A leucine set among acidic residues is the landmark of this largely helical site on a DUF3240 domain-containing protein from Fusobacteriales. The design facing it is a 75-residue minibinder.

Target sequence: MYFMFLKIIDIDYKDDIFLALESVEIDKASYVEGNNLDSILRDEMPIFKGFFKTEEDKSKKVILITALVKEKKQIDDFINILKEADIDIENDDIIRVVAWKVDYIFDKIEKS

Starting binder: SLLKQGERLKKVALQAFYFRASLANKEERKELKVGYKQAVRSIRARYVAEAKSEEEKEAMRKIAKEIIEEIDAVN

Predicted starting complex, target first:
């Protein structure tokens, strides 16, 4: 059992990411919409203002997803689905995934 | 752009469906087809609502139709 933390850096990919997660049965997931701290710091702290290129239409939003994942393979398959769909997650800032083994879980008792 | 999002959606939706369908039996595949088509229609509706022109709306409808047809072709 793994705890997965997934950040959608480019939220234009939200639907793509959600469909891919569904397909690998990562179904105990929750998400929140958050703010991209780098963009906020750039706009609200003038000392950084000169270091960044002006990029119109860049979202300042991110999506943070947490999930319990039974097998590491489900995460590997998720990554492969995106690559096979020509989403260049290796070269572009689209997502970031980390996961670790869980030492303790409290959840409902499954019957059967 | 919205059109780029739609073309990308087509690739991801089909890859996601083909992966899941390859692991399913015949009865599970029937349910998967219904579920994926419903998801595609829901996304189409949102993309059409976000579109800025009739050309974009029609492009999104065409893309969704193409996805649904490919899903339906799987036995």
């Amino acid at each position: 059992m793994y705890f997965m933390f997934l950040k959608i850096i480019d939220i234009d990919y939200k639907d793509d990411i959600f469909l891919a997660l569904e397909s690998v049965e990562i179904d105990k997931a929750s998400y929140v919409e958050g703010n991209n701290l780098d963009s906020i710091l750039r706009d609200e702290m003038p000392i950084f203002k000169g270091f960044f290129k002006t990029e119109e239409d860049k979202s300042k939003k991110v999506i943070l997803i947490t999930a319990l994942v039974k097998e590491k393979k489900q995460i590997d398959d998720f990554i492969n689905i995106l690559k096979e769909a020509d989403i260049d997650i290796e070269n572009d800032d689209i997502i970031r995934v980390v996961a670790w083994k869980v030492d303790y879980i409290f959840d409902k008792i499954e019957k059967s | 752009s919205l059109l780029k999002q739609g073309e990308r959606l087509k690739k991801v939706a089909l890859q996601a469906f083909y992966f899941r369908a390859s692991l399913a039996n015949k009865e599970e595949r029937k349910e998967l087809k219904v579920g994926y088509k419903q998801a595609v229609r829901s996304i189409r509706a949102r993309y059409v609502a976000e579109a800025k022109s009739e050309e974009e709306k029609e492009a999104m409808r065409k893309i969704a139709k193409e996805i649904i047809e490919e899903i339906d072709a799987v036995n």

Every structure and binding outcome here is a computed prediction, not a measurement. Each trial makes replacements in the best binder so far, called the baseline, and is judged against it. Only improvements are carried forward.

## Trial 1

Q: Does K4->P undermine what the baseline already does well against the target?

A: No, it is predicted to keep pace. Neither lysine nor proline makes steady target contact from this early position in binder helix 1. Nearby, binder Q5 trades packing against target D12 for a hydrogen bond to its backbone.

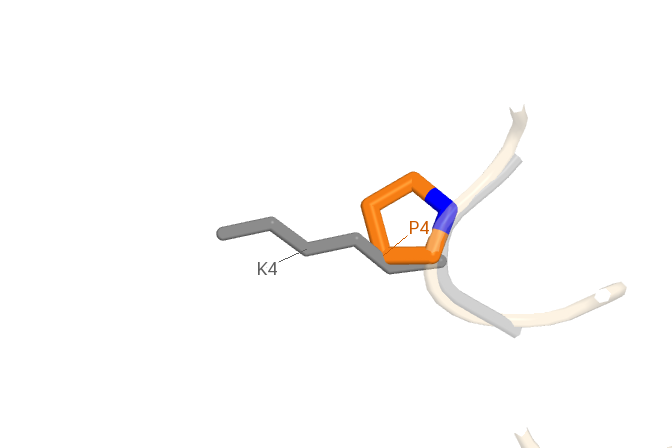
K4->P is shown with the old side chain gray and the new one orange; target residues, blue in close-ups, are too distant to appear. Throughout, dashed lines are the polar contacts of just the one model drawn; the description keeps to bonds found in a majority of the models.

## Trial 2

Q: Give a verdict on A16->Y: tighter, looser, or the same binding?

A: Much looser, by prediction. Binder A16 lightly brushes target L19, A20, S23 and I81, whereas the tyrosine variant cannot be placed reliably. The space probably cannot hold a large ring.

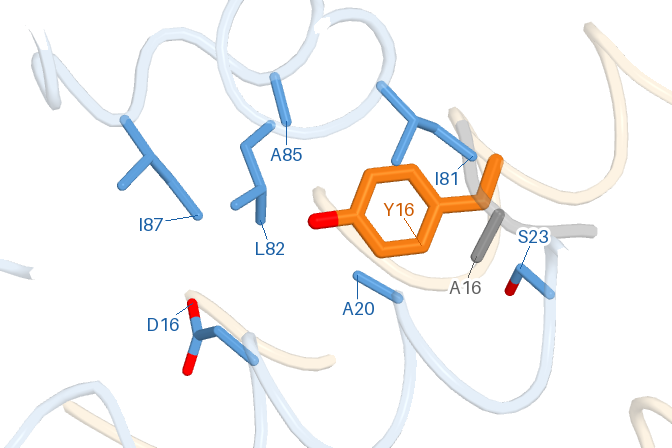
A16->Y is shown among target residues including A20, S23 and I81.

## Trial 3

Q: How would you expect Q15->L to affect complex formation?

A: Complex formation is predicted to be favoured, and L15 joins the baseline. Both side chains rest against target E84 and A85. Leucine may better suit the alanine methyl and the nonpolar stem of the glutamate.

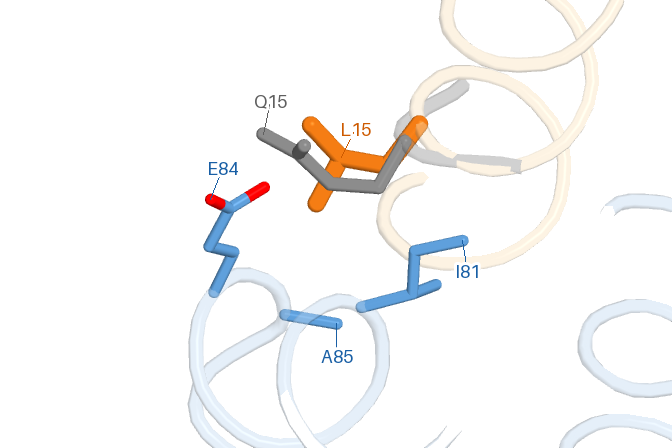
Q15->L appears beside target I81, E84 and A85.

## Trial 4

Q: Can you tell whether L9->F improves or worsens binding?

A: It worsens predicted binding. On binder helix 1, L9 only grazes target D15, D16 and L19. Phenylalanine settles against D15 and L19, but binder R8 stops packing against target D16, which may offset the gain.

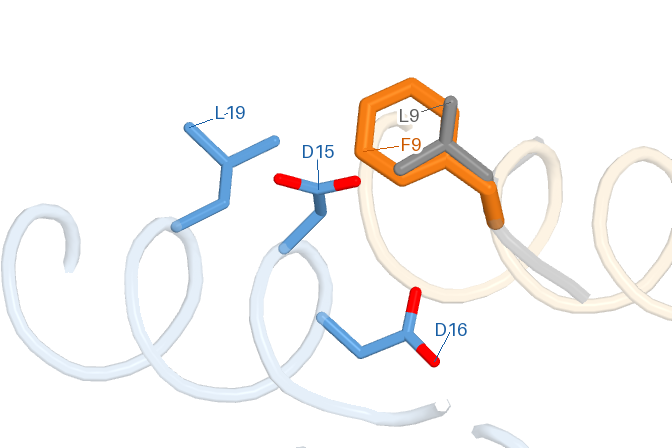
L9->F appears with target D15, D16 and L19.

## Trial 5

Q: Does Q5->I undermine the baseline's hold on the target?

A: No, predicted binding stays level. Isoleucine keeps the packing against target D12 but cannot retain glutamine's hydrogen bond. Binder L9 and Y47 gain packing against target D15, perhaps compensating.

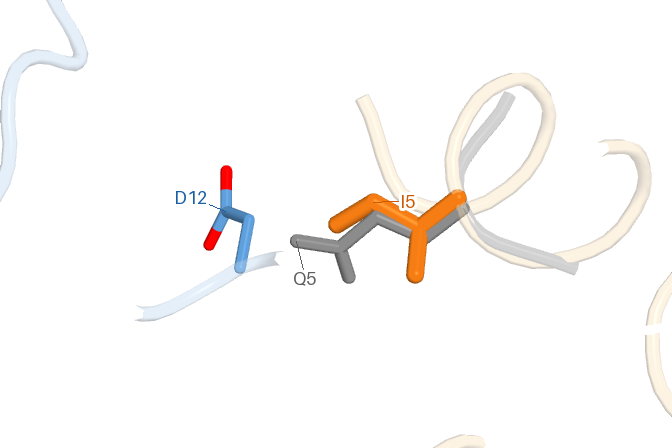
Q5->I is shown beside target D12.

## Trial 6

Q: What is your verdict on K11->L: tighter, looser, or the same?

A: Looser, in the model. Leucine still lies against target A85 from binder helix 1, but lysine's salt bridge to target D86 disappears. That loss alone may not explain the result.

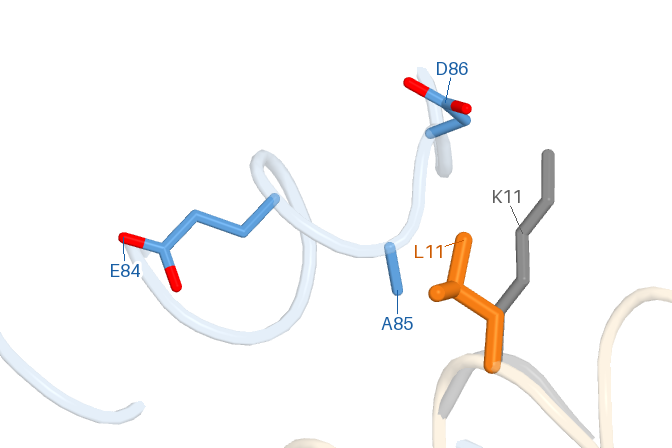
K11->L appears with target E84, A85 and D86.

## Trial 7

Q: What do you predict for complex formation with L9->I + A13->V + Y36->Q + Y47->T?

A: It is predicted to be strongly disfavoured. In the baseline, binder L9, A13 and Y36 all skim target L19, while binder Y47 hydrogen-bonds to target D15. The variant, altered on helices 1 and 2, has no dependable bound arrangement, and no single replacement can be blamed.

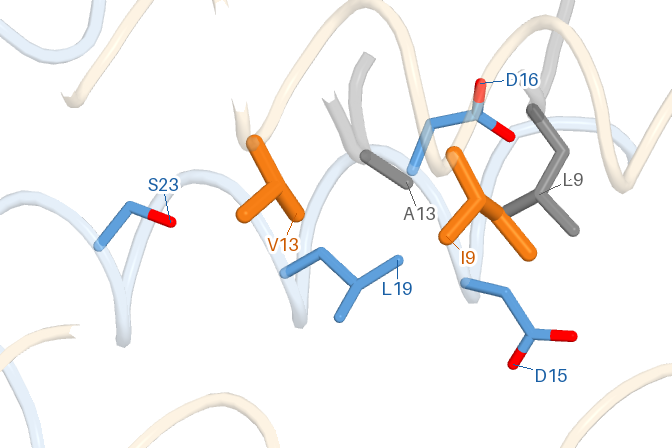
L9->I + A13->V are shown with target D15, D16, L19 and S23.

## Trial 8

Q: Does R20->H improve or worsen binding to the target?

A: It greatly improves predicted binding, and H20 enters the baseline. On binder helix 1, arginine forms salt bridges with target E22 and E25. Histidine gives these up, keeps the hydrogen bond to the target's E22 backbone and the packing against S23 and E25, and adds packing against E22. Binder Y36 also gains a hydrogen bond to the backbone of target S23. A compact ring may fit well enough here to outweigh charge pairing.

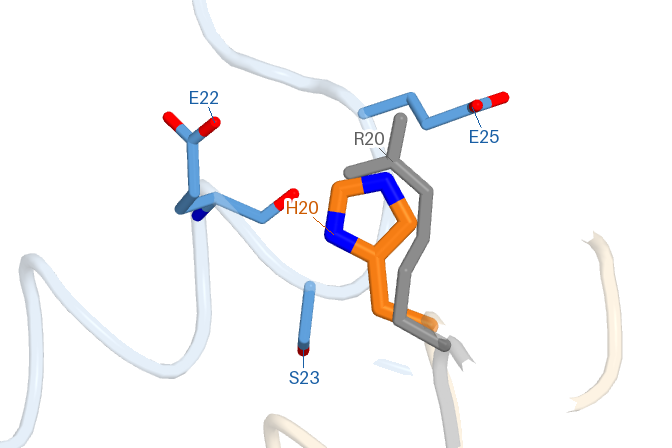
R20->H appears beside target E22, S23 and E25.

## Trial 9

Q: Does R8->V + L9->H + F19->K + I43->R undermine the baseline's strengths?

A: No, it is predicted to hold its own. Binder V8 retains contact with target I87 but loses arginine's links to D12, Y13 and D16. Target D16 instead takes a hydrogen bond from binder H9 and a salt bridge from binder R43. Binder K19 loses the ring's contact with target V24 and pairs with target D77, close to the positive K73. Gains and losses plausibly cancel.

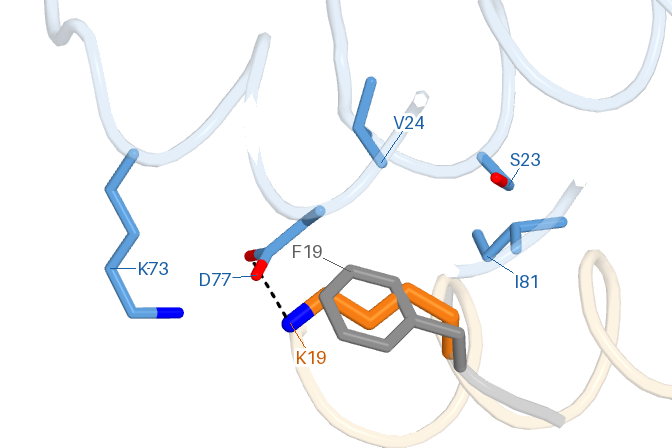
F19->K is shown with target S23, V24, K73, D77 and I81.

## Trial 10

Q: Give a verdict on Q5->R + L15->Q + H20->E + L23->N: tighter, looser, or the same?

A: Far looser, as computed. Binder R5 gains a salt bridge to target D12, but binder E20 loses histidine's contacts with target E22 and E25, possibly through charge repulsion. Binder N23 has no lasting contact, and binder Y36 loses its hydrogen bond to target S23. L15->Q also reverses an earlier gain, so the cost may be shared.

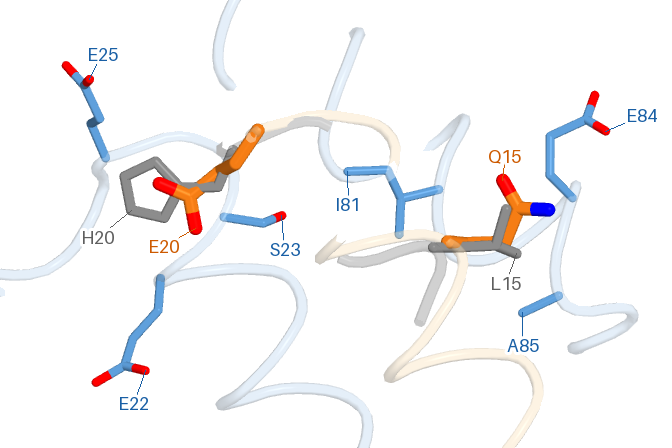
L15->Q + H20->E appear with target E22, S23, E25, I81, E84 and A85.

## Trial 11

Q: How should L9->V + A13->E + H20->Y + Y47->F affect complex formation?

A: It is predicted to be heavily disfavoured, with no trustworthy placement on the target. Binder F47 lacks the hydroxyl that lets tyrosine bond to target D15, binder E13 brings charge near target L19, and binder Y20 may crowd histidine's niche. Any of these could contribute.

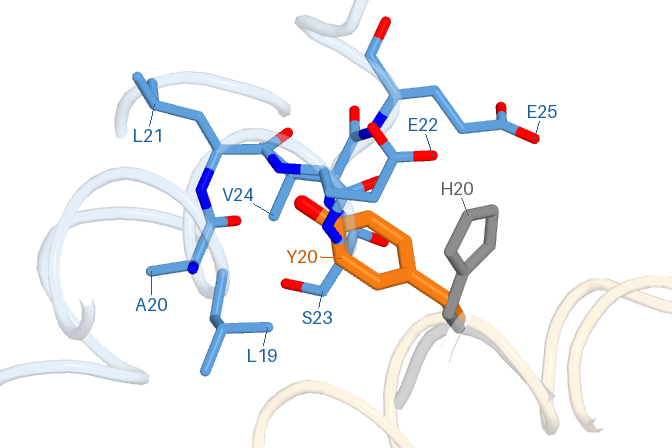
H20->Y, laid onto the earlier design's pose, is shown with target L19 through E25.

## Trial 12

Q: Can you tell whether A45->D improves or worsens binding?

A: Neither; the prediction looks neutral. This position on binder helix 2 has no consistent target contact before or after, which probably explains why an added negative charge is tolerated.

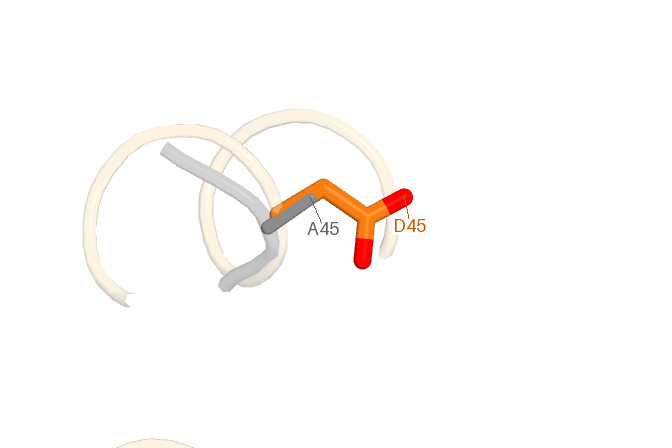
A45->D is shown with no target residue close enough to draw.

## Trial 13

Q: Does L9->F + L23->K + I43->V + Y47->R undermine what the baseline does well?

A: No, it is predicted to build on it, and the whole set is carried forward. Binder F9 lies against target D15 and L19, and binder K23 forms a salt bridge with target D77 despite nearby K73. On binder helix 2, V43 preserves packing against target D15, while R47 replaces a hydrogen bond to that aspartate with a salt bridge. Binder H20 loses its contacts with target E22.

L9->F fares worse alone in an earlier baseline, so the new charge pairs are a plausible source of the gain, though neither is tested separately.

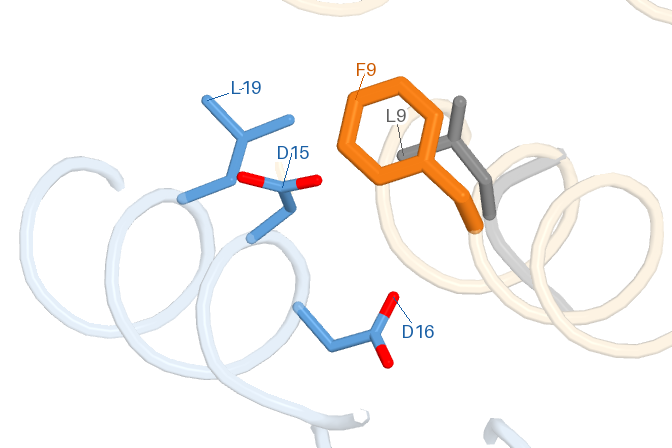
L9->F is shown beside target D15, D16 and L19.

## Trial 14

Q: What is your verdict on Y36->P: tighter, looser, or the same?

A: Much looser, the model predicts. Binder Y36 rests against target L19 and hydrogen-bonds to the backbone of target S23. Proline does neither, and binder A16 also loses its packing against L19. New polar contacts elsewhere do not compensate, and proline may additionally distort binder helix 2.

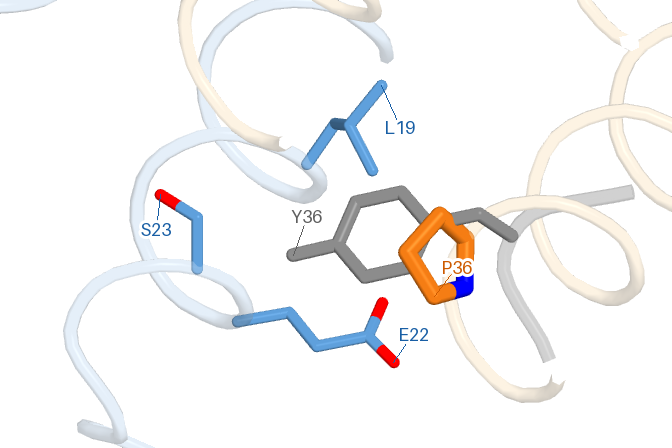
Y36->P appears with target L19, E22 and S23.

## Trial 15

Q: What do you predict for complex formation with R8->M + A16->E + F19->Y + V43->F?

A: It is predicted to be strongly disfavoured, and no convincing complex emerges. Methionine cannot reproduce binder R8's salt bridge to target D16, and glutamate puts bulk and charge beside target L19. Binder positions 19 and 43, which meet target I81 and D15 respectively, also grow. The individual effects remain unresolved.

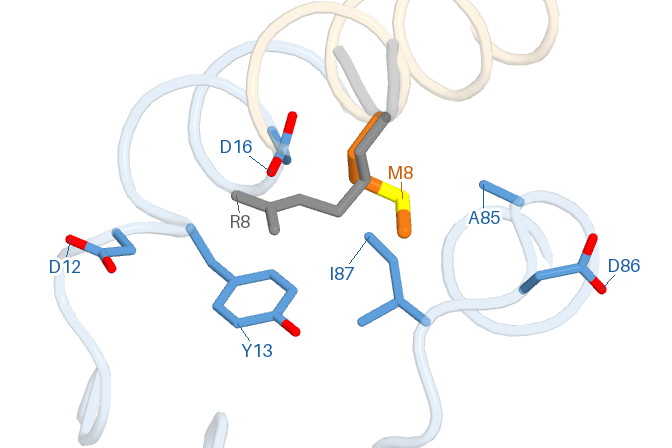
R8->M, laid onto the earlier design's pose, appears with target residues including D12, Y13, D16 and I87.

## Trial 16

Q: Does A16->S improve or worsen binding to the target?

A: It sharply worsens predicted binding. Binder A16 sets its methyl against target L19, and the serine variant finds no reliable seat. Since tyrosine also fares badly here, the position seems to need a side chain both small and nonpolar.

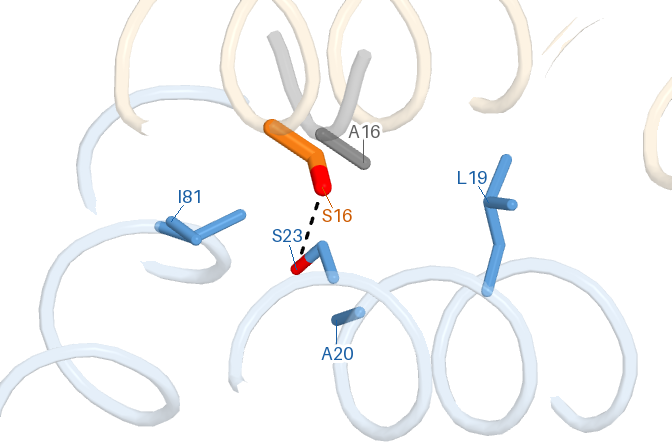
A16->S is shown among target L19, A20, S23 and I81.

## Trial 17

Q: Does F9->L + L15->A + R46->Y + R47->F undermine the baseline's hold on the target?

A: Yes, it is predicted to undermine it severely, leaving the bound position uncertain. The set removes the binder arginines that pair with target D15 and shrinks side chains facing target L19 and A85. Lost charge pairing and reduced packing may both matter.

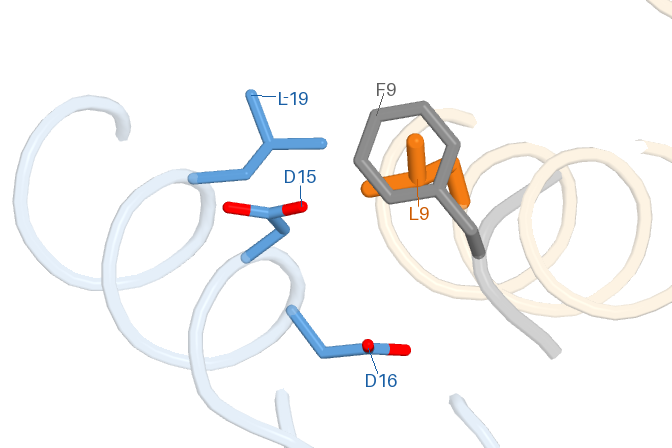
F9->L appears beside target D15, D16 and L19.

## Trial 18

Q: Give a verdict on K11->V: tighter, looser, or the same?

A: About the same, by prediction. Valine keeps contact with target A85 but loses the salt bridge to target D86, and binder V12 stops packing against A85. Leucine loses the same bridge in an earlier baseline and fares worse; the contacts do not explain the difference.

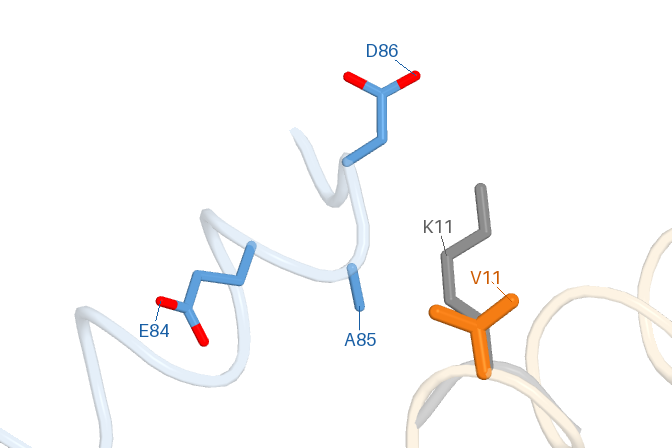
K11->V is shown with target E84, A85 and D86.

## Trial 19

Q: How would you expect F9->K to affect complex formation?

A: It is predicted to be heavily disfavoured. Lysine gains packing and a salt bridge with target D16 but abandons the ring's contacts with target D15 and L19. Binder R8 also loses its packing against D16, suggesting that the positive side chains compete for that aspartate.

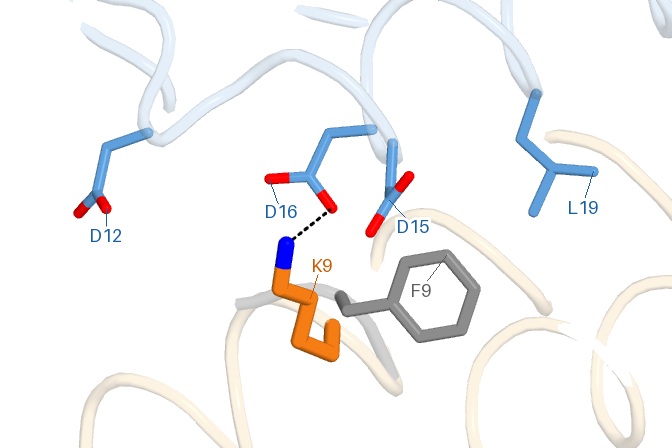
F9->K appears with target D12, D15, D16 and L19.

## What the target wants

The best design is the one from trial 13, predicted to bind far better than the start through a confidently modelled interface. It carries L9->F + Q15->L + R20->H + L23->K + I43->V + Y47->R.

Final binder: SLLKQGERFKKVALLAFYFHASKANKEERKELKVGYKQAVRSVRARRVAEAKSEEEKEAMRKIAKEIIEEIDAVN

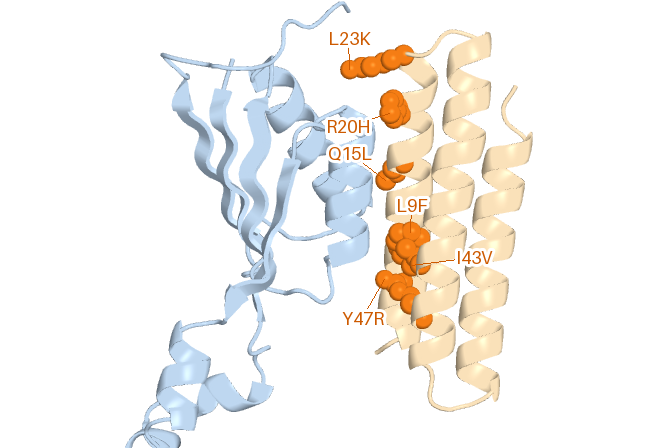
The whole final complex shows the target pale blue, the binder pale orange, and side chains that differ from the start as orange spheres.

Around target L19, the predictions favour a small, nonpolar alanine at binder position 16 and a tyrosine at 36 that also reaches the target's S23 backbone. The clearest individual gains come from binder H20, a compact ring against target S23 and E25, and binder L15, a hydrophobic side chain against target E84 and A85. Binder F19 covers target V24 and I81, though its contribution is never isolated. Binder position 9 suits leucine or phenylalanine, depending on context.

Around the acidic residues, the favoured design pairs binder R8 with target D16, binder K11 with target D86, binder K23 with target D77, and binder R46 and R47 with target D15. Support for these pairs comes mostly from combined replacements, and a salt bridge is no guarantee: histidine outperforms arginine at binder position 20.

In the binder, the predictions argue against bulk or polarity at 16, lysine at 9, leucine at 11 and proline at 36. Less certainly, they also discourage an acid at 20 and the removal of the polar partners of target D15.